# Designing an antibody Fv against RfaB

The target is RfaB from Enterobacteriaceae, and the sequence used may represent just one domain of the protein.

Target sequence: MRILMIIDGLPGGGAEKTVLTLSRGLIEMGHQVSLFSLRKVCDYAIPEGIDYQVVQDTCKKPWRKLTEIPRRAQLLDQAIERAERSGKFDVVFSHLHKTDRIVAHCRALERDKVWFCVHGMFLVFLSSPSQRTFALV

Starting Fv, heavy and light variable domains: VH: QVQLQQSGAELVRPGTSVKMSCKAAGYPLIYATIGWIKQRPGHGLEWIGDISIFLGRTNYNEKFKVKATLTADTSSVTAYMQLSSLTSEDSAIYYCTRLLNTGFFYWGQGTLVTVSA VL: DIVMTQSPSSLAMSVGQKVTLSCKSSQSLDDEYFPTLPVAWYQQKPGQSPKMLVYFASKRRSGVPDRFIGSGSGTDFTLTISSVQAEDLADYFCQQHEYYQATFGAGTKLELK

Predicted starting complex, target first:
Amino acid sequence: MRILMIIDGLPGGGAEKTVLTLSRGLIEMGHQVSLFSLRKVCDYAIPEGIDYQVVQDTCKKPWRKLTEIPRRAQLLDQAIERAERSGKFDVVFSHLHKTDRIVAHCRALERDKVWFCVHGMFLVFLSSPSQRTFALV
Amino acid sequence: QVQLQQSGAELVRPGTSVKMSCKAAGYPLIYATIGWIKQRPGHGLEWIGDISIFLGRTNYNEKFKVKATLTADTSSVTAYMQLSSLTSEDSAIYYCTRLLNTGFFYWGQGTLVTVSA
Amino acid sequence: DIVMTQSPSSLAMSVGQKVTLSCKSSQSLDDEYFPTLPVAWYQQKPGQSPKMLVYFASKRRSGVPDRFIGSGSGTDFTLTISSVQAEDLADYFCQQHEYYQATFGAGTKLELK
Repeated sequence: MRILMIIDGLPGGGAEKTVLTLSRGLIEMGHQVSLFSLRKVCDYAIPEGIDYQVVQDTCKKPWRKLTEIPRRAQLLDQAIERAERSGKFDVVFSHLHKTDRIVAHCRALERDKVWFCVHGMFLVFLSSPSQRTFALV
Repeated sequence: QVQLQQSGAELVRPGTSVKMSCKAAGYPLIYATIGWIKQRPGHGLEWIGDISIFLGRTNYNEKFKVKATLTADTSSVTAYMQLSSLTSEDSAIYYCTRLLNTGFFYWGQGTLVTVSA
Repeated sequence: DIVMTQSPSSLAMSVGQKVTLSCKSSQSLDDEYFPTLPVAWYQQKPGQSPKMLVYFASKRRSGVPDRFIGSGSGTDFTLTISSVQAEDLADYFCQQHEYYQATFGAGTKLELK
């Protein structure tokens, strides 16, 4: 399958390591994996075979925080459209809360393909049928 | 490591069909997408199309859409390509490759097809 | 369709020389938002399958010697071999995958004097 992983950034945290470990496992099973980071921060080596892209917001205007979520969602939509020139994504995993907020405003993704993943020791309720939540522990 | 094992060389007559196989050895790559590439001496490499083994979903180069038929068997983790209405232009080496979003990392050994009257 | 044009078609070199292979696309492969370019380079030794050397125009595949250097942007891409070795005798192909189908250059044959 063509799998898209979206995360805010890759600083040296446990959740970011888990996303990379999962991505490597999916590659080993035969999947095609793209990893979109919303910030340039990356403290990890990216596994070979992963399509790693940075979808960075470069807006520097004084009102940038007022429009951040819809603006970043538009940038992400454009990145998804470009990546889907080679074929549509079959499933999308959104990782962590800020990413989830941005992905929720994306228009380039079918809602039934998107999974909102929760990372950490405190699990959120899984199985919202409208939002499909996946817990990674 | 992953190896793509292709079926042996084929000597066939014009107007017939040929079916070749590509099987993943090592890992159970049931979720792989297998691409097919044609190489003729002096003509370089041409992408034919690809197939998802698990989903059976195909993508074709428009140039090969009538010539090639891609199928897969999930239980044996094998992709197949059938070439129809063979002509001398179909004489080539055909490679299978596992698709990644970054390009073609893994290649089979190739299947030589010779179309001879 | 994006056409990839390679030059030269063949090249004879001595061990230790610097070699630059050219690949030009029929349209720009630059992206406003992504720094990575959908270009790969392959080596094919006689009687063997192609082997990827470089992806994303400049990212060397694991296990590929440091002498292989991919670069380029827009329509112009290069593979440089900083010091050619005897084992580098091969055909070299560039490839793009910006659209739903991959296209390849016609290749450059590298021969040793």

The site spans the N-terminal residues M1 and R2, a helix end and loop at I27–H31, strands at Q32–F36 and D51–V54, and the loop at E48–I50. It continues along a helix from L75 to S86 and into the loop carrying D90.

Binder residues carry the prefix H: (heavy) or L: (light), and unprefixed residues belong to the target. Numbering is sequential along each chain and follows no antibody scheme. All structures and binding effects described here are computed, and none is an experimental measurement. Each candidate is built on the running best, initially the starting Fv, and compared with it.

## L:Y55->H/L:S62->K

This candidate is expected to reduce affinity, and the starting Fv remains the running best. Framework residue L:Y55 grazes E48, while L:S62 in CDR-L2 hydrogen-bonds to E48 through its backbone. Lysine might seem a good partner for glutamate, but the variant cannot be placed reliably on the target, so the contacts do not explain the loss.

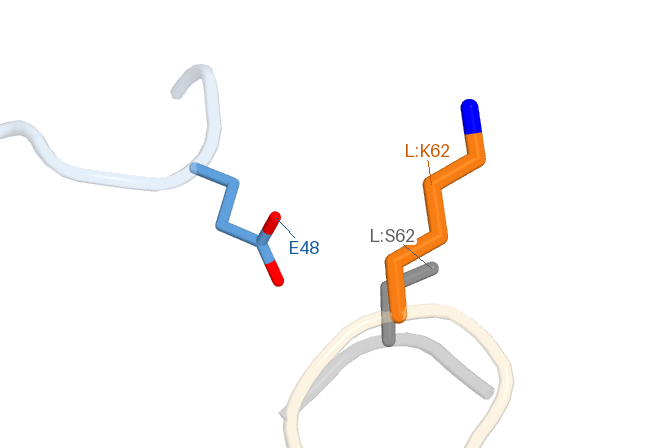
L:S62->K beside E48, with the old side chain in gray, the new one in orange and target residues in blue. In every panel, a dashed line is a polar contact in that particular model; the text counts only contacts that most of the models share.

## H:R57->L/L:Y100->W

The calculation strongly disfavors this pair. H:R57 in CDR-H2 forms a salt bridge with D90, and L:Y100 in CDR-L3 lies lightly against R85 and S86. No dependable pose emerges for the variant. Leucine cannot keep the salt bridge and tryptophan needs more room, so either mutation could be responsible.

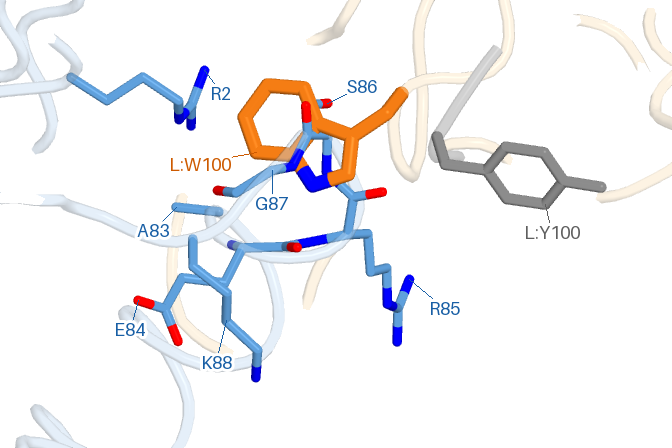
L:Y100->W, overlaid on the earlier pose, with R2 and the A83–K88 segment.

## H:Y31->L/H:L55->Y

These mutations are predicted to be highly deleterious. H:Y31 in CDR-H1 rests against M29 and H31 and shares a backbone hydrogen bond with M1. H:L55 in CDR-H2 only brushes M1 and D90. The variant's placement is uncertain, leaving open whether the cost comes from removing one aromatic ring or adding another.

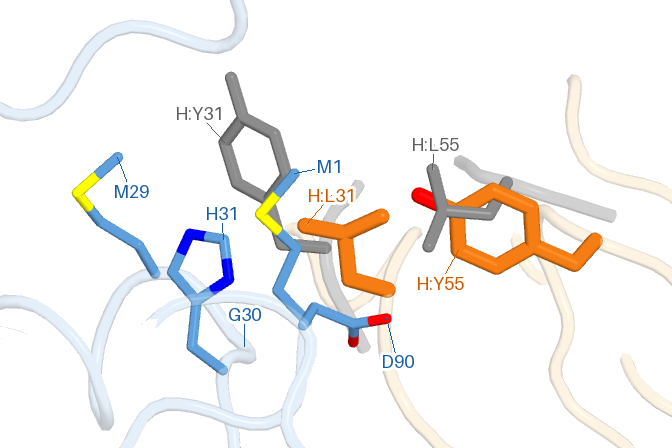
H:Y31->L and H:L55->Y with M1, M29, G30, H31 and D90.

## L:P35->T/L:S62->R

This candidate ranks higher and becomes the running best. Threonine at L:35 in CDR-L1 stays in marginal contact with Q53 and V54, as proline was, and L:R62 retains the backbone hydrogen bond to E48. These unchanged contacts do not account for the gain. Replacing proline frees a backbone amide, and arginine adds positive charge near a glutamate, but neither effect is isolated.

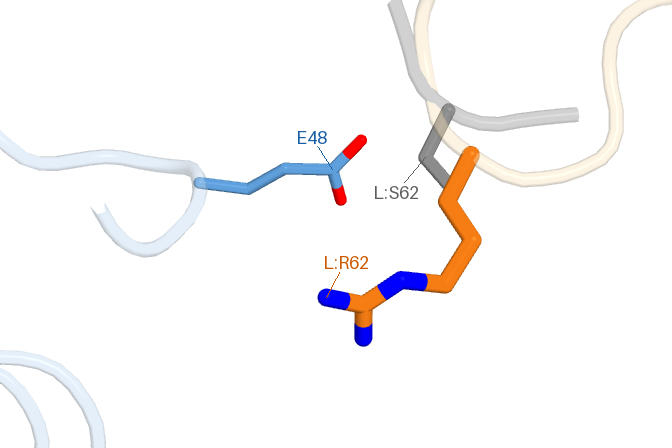
L:S62->R next to E48.

## H:Y31->E/H:N101->D

A large reduction in affinity is expected from this pair. In the running best, H:Y31 contacts M29, G30 and H31, while H:N101 in CDR-H3 hydrogen-bonds to S34 and lies against D51. The variant has no trustworthy pose. Aspartate at H:101 may be repelled by D51, and glutamate at H:31 gives up a broad packing surface, so both are plausible liabilities.

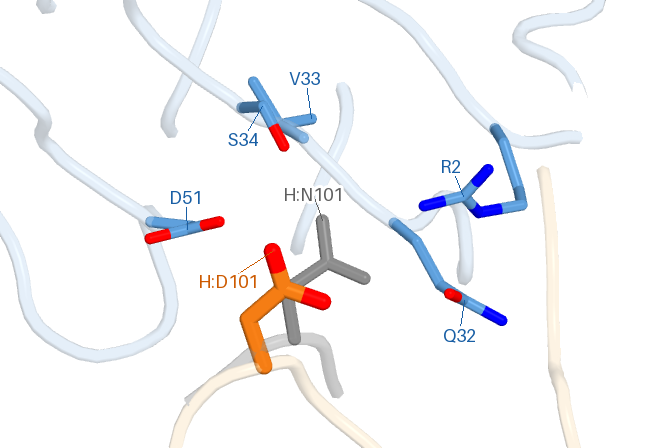
H:N101->D, superimposed on the earlier pose, among R2, Q32, V33, S34 and D51.

## L:F34->Y

This single mutation is predicted to be beneficial and is carried forward. L:F34 in CDR-L1 sits between the target's strands and helix, against F36, Q53, A79 and R82. Tyrosine keeps most of that packing, trades A79 for A83 and adds a hydrogen bond to D51. The likely advantage is a ring that fills the same space while offering a hydroxyl to the carboxylate.

Other hydrogen bonds appear from L:T35 to Q53, and from H:N101 and L:Y100 to the backbones of V33 and R85, respectively. H:T102 loses contact with D51.

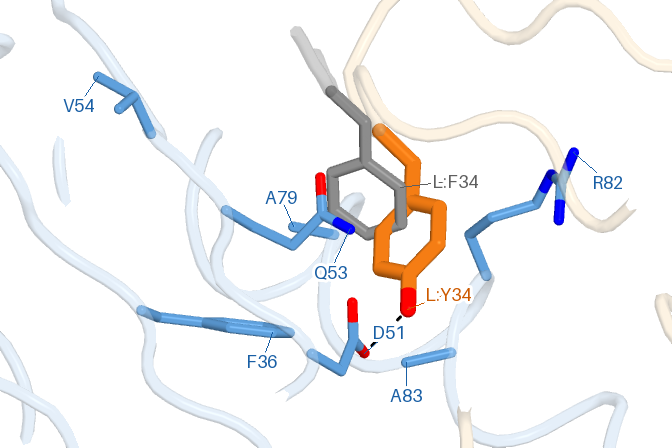
L:F34->Y surrounded by F36, D51, Q53, V54, A79, R82 and A83.

## H:Y31->W

Tryptophan is predicted to be neutral here, so tyrosine stays. The larger ring keeps M29 and H31 and extends its packing to M1, G30 and S127, but the backbone hydrogen bond with M1 disappears. H:T33 gains a hydrogen bond to Q32 and L:T36 one to the Y52 backbone, while L:T35 loses its bond to Q53. The gains and losses appear to cancel.

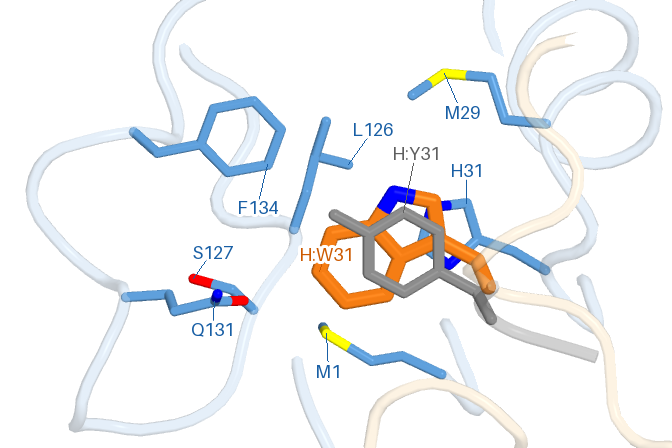
H:Y31->W with M1, M29, H31, L126, S127, Q131 and F134.

## H:F104->Y/L:E32->P

The calculation favors this pair, which becomes the running best. Neither H:104 in CDR-H3 nor L:32 in CDR-L1 touches the target consistently, before or after mutation. Elsewhere, H:Y31 gains a backbone hydrogen bond with M29, H:R98 bonds to the G30 backbone, and H:N101 switches a bond from V33 to Q32. The benefit is probably indirect, perhaps through proline restricting the shape of its loop, although the two mutations cannot be separated.

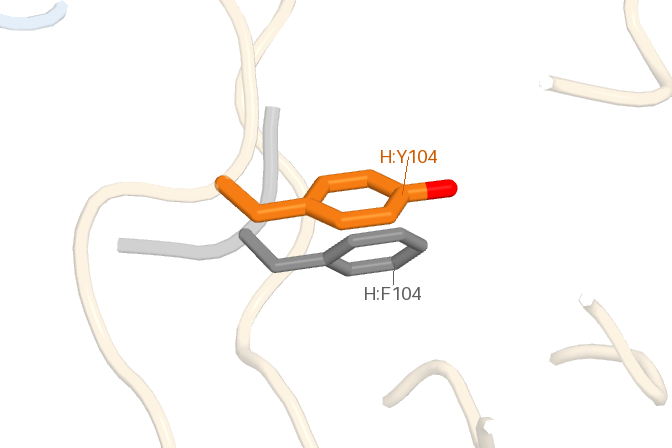
H:F104->Y, with no target residue near enough to be drawn.

## H:Y27->D/L:Y34->S

This candidate ranks lower and is set aside. H:Y27 in CDR-H1 leans on E28, a contact that aspartate does not maintain. Serine at L:34 touches and hydrogen-bonds to R82, but gives up F36, Q53, A79, A83 and the bond to D51. Neighboring L:T35 and L:T36 also lose their hydrogen bonds to Q53. Removing the L:34 ring is the more conspicuous change, though an acid near E28 may contribute.

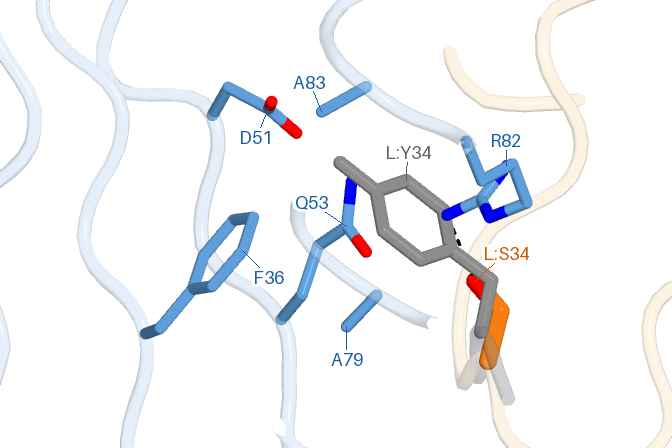
L:Y34->S with F36, D51, Q53, A79, R82 and A83.

## H:Y31->F/H:R98->Y

Together these mutations are expected to reduce affinity, and neither is kept. Phenylalanine at H:31 preserves the ring contacts and adds G30, but loses the backbone bond with M1. H:R98 in CDR-H3 hydrogen-bonds to the backbones of I27, G30 and H31, a good use of arginine's multiple donors at a helix end. Tyrosine still lies against G30 but keeps only the bond to I27. Contacts also shift elsewhere, including the loss of L:E98 packing against R85.

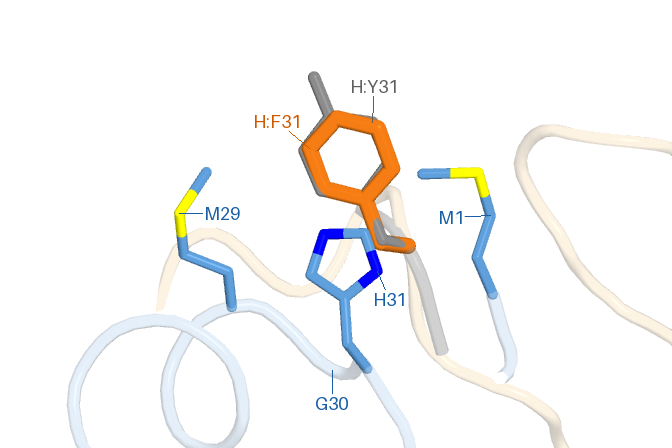
H:Y31->F beside M1, M29, G30 and H31.

## H:R98->N

This mutation ranks about level with the running best and is not adopted. The shorter asparagine makes no persistent target contact, so all of the arginine's hydrogen bonds to the target are lost. Among smaller rearrangements, L:F56 gains contact with I50 and H:N101 bonds to V33 instead of Q32. The arginine network thus appears dispensable, and its partial loss is unlikely to explain the preceding candidate by itself.

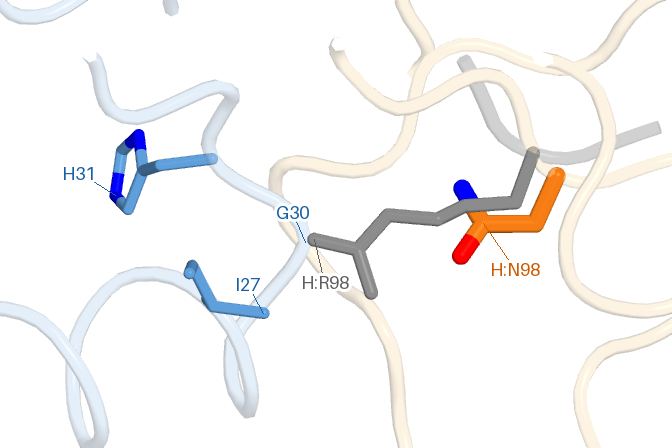
H:R98->N facing I27, G30 and H31.

## H:Y31->F/L:E98->F

No appreciable change in affinity is expected, and the running best stands. This time H:F31 reproduces the tyrosine's contacts, including the backbone bonds with M1 and M29. In CDR-L3, L:F98 keeps the glutamate's packing against R82 and R85 but cannot form its salt bridge to R85. L:D31 picks up a salt bridge to that arginine, possibly compensating. The apparent tolerance of H:F31 makes H:R98->Y the likelier cause of the earlier loss, perhaps through bulk.

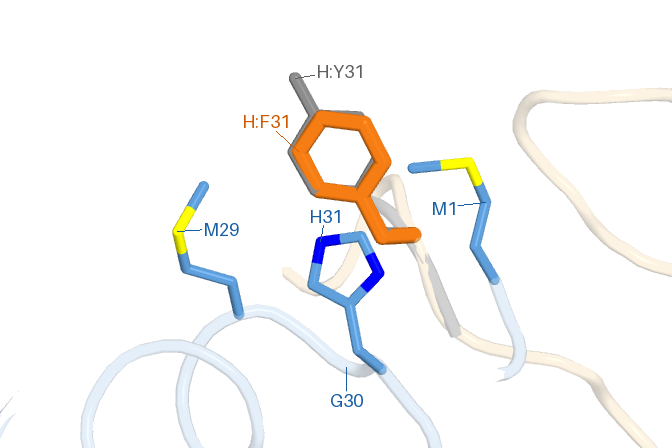
H:Y31->F against M1 and the M29–H31 segment.

## H:Y27->L

The predicted effect is neutral, and tyrosine is retained. Leucine gives up the contact with E28, and H:R98 loses its bond to the G30 backbone. Packing against E28 therefore seems to matter little, which points toward L:Y34->S, or the aspartate's charge, as the problem with H:Y27->D/L:Y34->S.

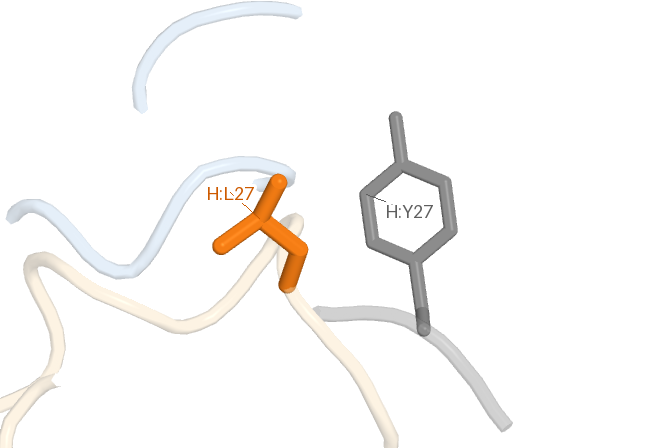
H:Y27->L, with the old binder overlaid on the new pose and no target residue close enough to show.

## H:S52->D/L:L37->I

This pair is expected to enhance affinity and becomes the running best. H:S52 in CDR-H2 has no lasting target contact, whereas aspartate hydrogen-bonds to the M1 backbone. L:37 in CDR-L1 remains off the interface with either side chain. H:L55 now settles against M1 and H:I30 gains a backbone bond with M29, while the H:Y27 contact with E28 and the H:N101 bond to Q32 are lost. A carboxylate suits the target's N-terminus and may explain the gain, but an indirect contribution from L:I37 cannot be excluded.

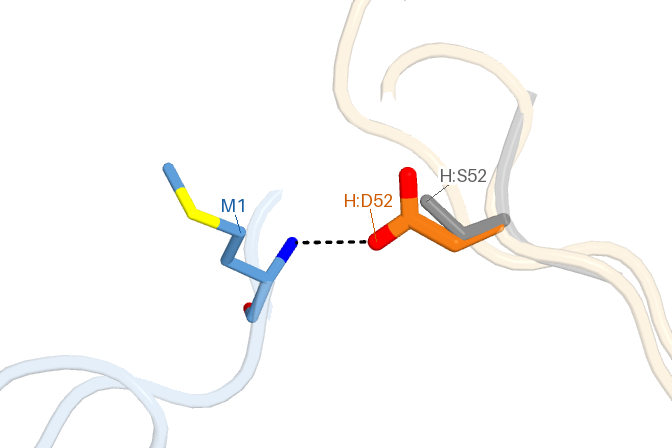
H:S52->D next to M1.

## H:P28->V/L:Y34->D

This candidate ranks far lower and is discarded. H:P28 in CDR-H1 only skims E28 and M29, while L:Y34 packs extensively between strands and helix and bonds to D51. The variant's binding mode is unresolved. Aspartate removes the ring and could put negative charge near D51, a plausible penalty, although losing the proline may also alter CDR-H1.

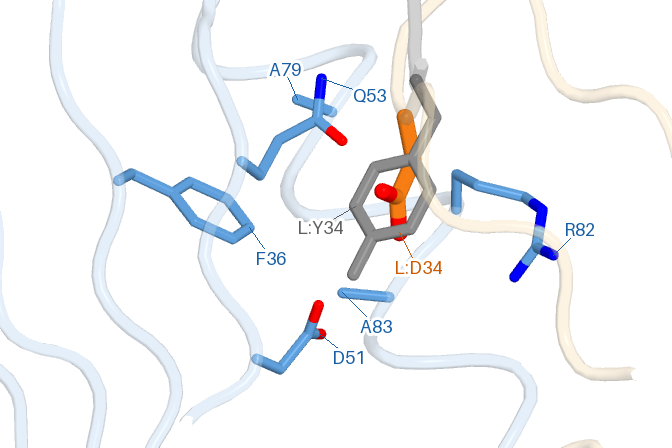
L:Y34->D, placed on the earlier pose, with F36, D51, Q53, A79, R82 and A83.

## H:I30->V/H:T33->S

These CDR-H1 mutations are predicted to be deleterious and are not retained. Each removes one methyl group. H:V30 keeps the backbone bond with M29, and H:S33 remains at the fringe of G30 and Q32, as threonine was. H:R98 loses its bond to G30, but that also happens in neutral candidates, so the contacts offer no clear explanation.

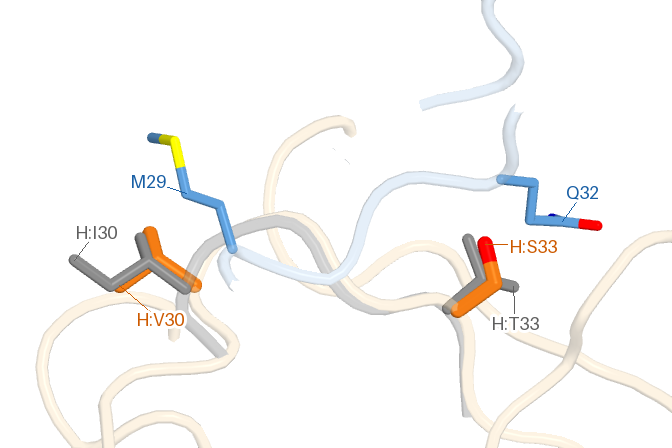
H:I30->V and H:T33->S near M29 and Q32.

## The final design and what the predictions favor

The best design overall carries H:S52->D/H:F104->Y/L:E32->P/L:F34->Y/L:P35->T/L:L37->I/L:S62->R. It ranks far higher than the starting Fv, and its interface is predicted with moderate confidence.

Final sequence: VH: QVQLQQSGAELVRPGTSVKMSCKAAGYPLIYATIGWIKQRPGHGLEWIGDIDIFLGRTNYNEKFKVKATLTADTSSVTAYMQLSSLTSEDSAIYYCTRLLNTGYFYWGQGTLVTVSA VL: DIVMTQSPSSLAMSVGQKVTLSCKSSQSLDDPYYTTIPVAWYQQKPGQSPKMLVYFASKRRRGVPDRFIGSGSGTDFTLTISSVQAEDLADYFCQQHEYYQATFGAGTKLELK

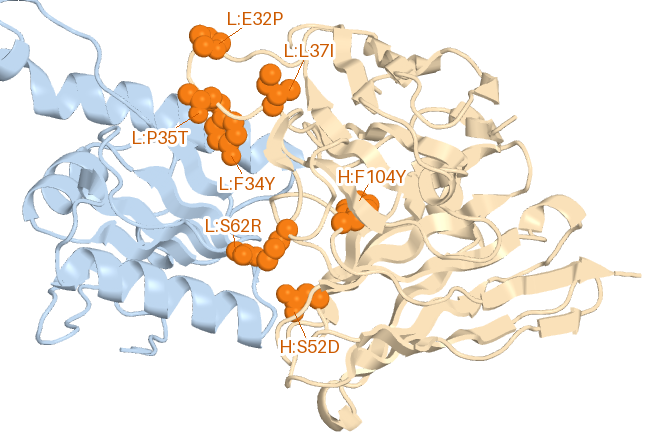
The final complex, with the target in pale blue, the binder in pale orange and side chains that differ from the start as orange spheres.

The predictions most clearly favor tyrosine at L:34, where a ring packs among F36, Q53, A79, R82 and A83 and a hydroxyl reaches D51. This is the only gain traced to a single mutation. Beside it, the favored design has threonine at L:35 bonding to Q53. At the N-terminal patch, the predictions favor an aromatic residue at H:31 against M29 and H31, with tyrosine, tryptophan and phenylalanine all appearing acceptable. Aspartate at H:52, bonding to M1, is part of a favored pair.

The modelled interface also pairs H:R57 with D90 and L:E98 with R82 and R85, and places neutral, polar H:N101 beside D51, bonding to R2 and S34. None of these is tested alone, and L:E98 appears replaceable. The contacts of H:R98 and H:Y27 can be lost with little predicted cost, while mutations away from the interface can still help.

The calculations argue against small or acidic residues at L:34, nonaromatic residues at H:31, an acid at H:101, leucine at H:57, tyrosine at H:98, and trimming H:I30 and H:T33. Each of these cautions comes from a paired mutation, so it is less certain than the predicted preference for tyrosine at L:34.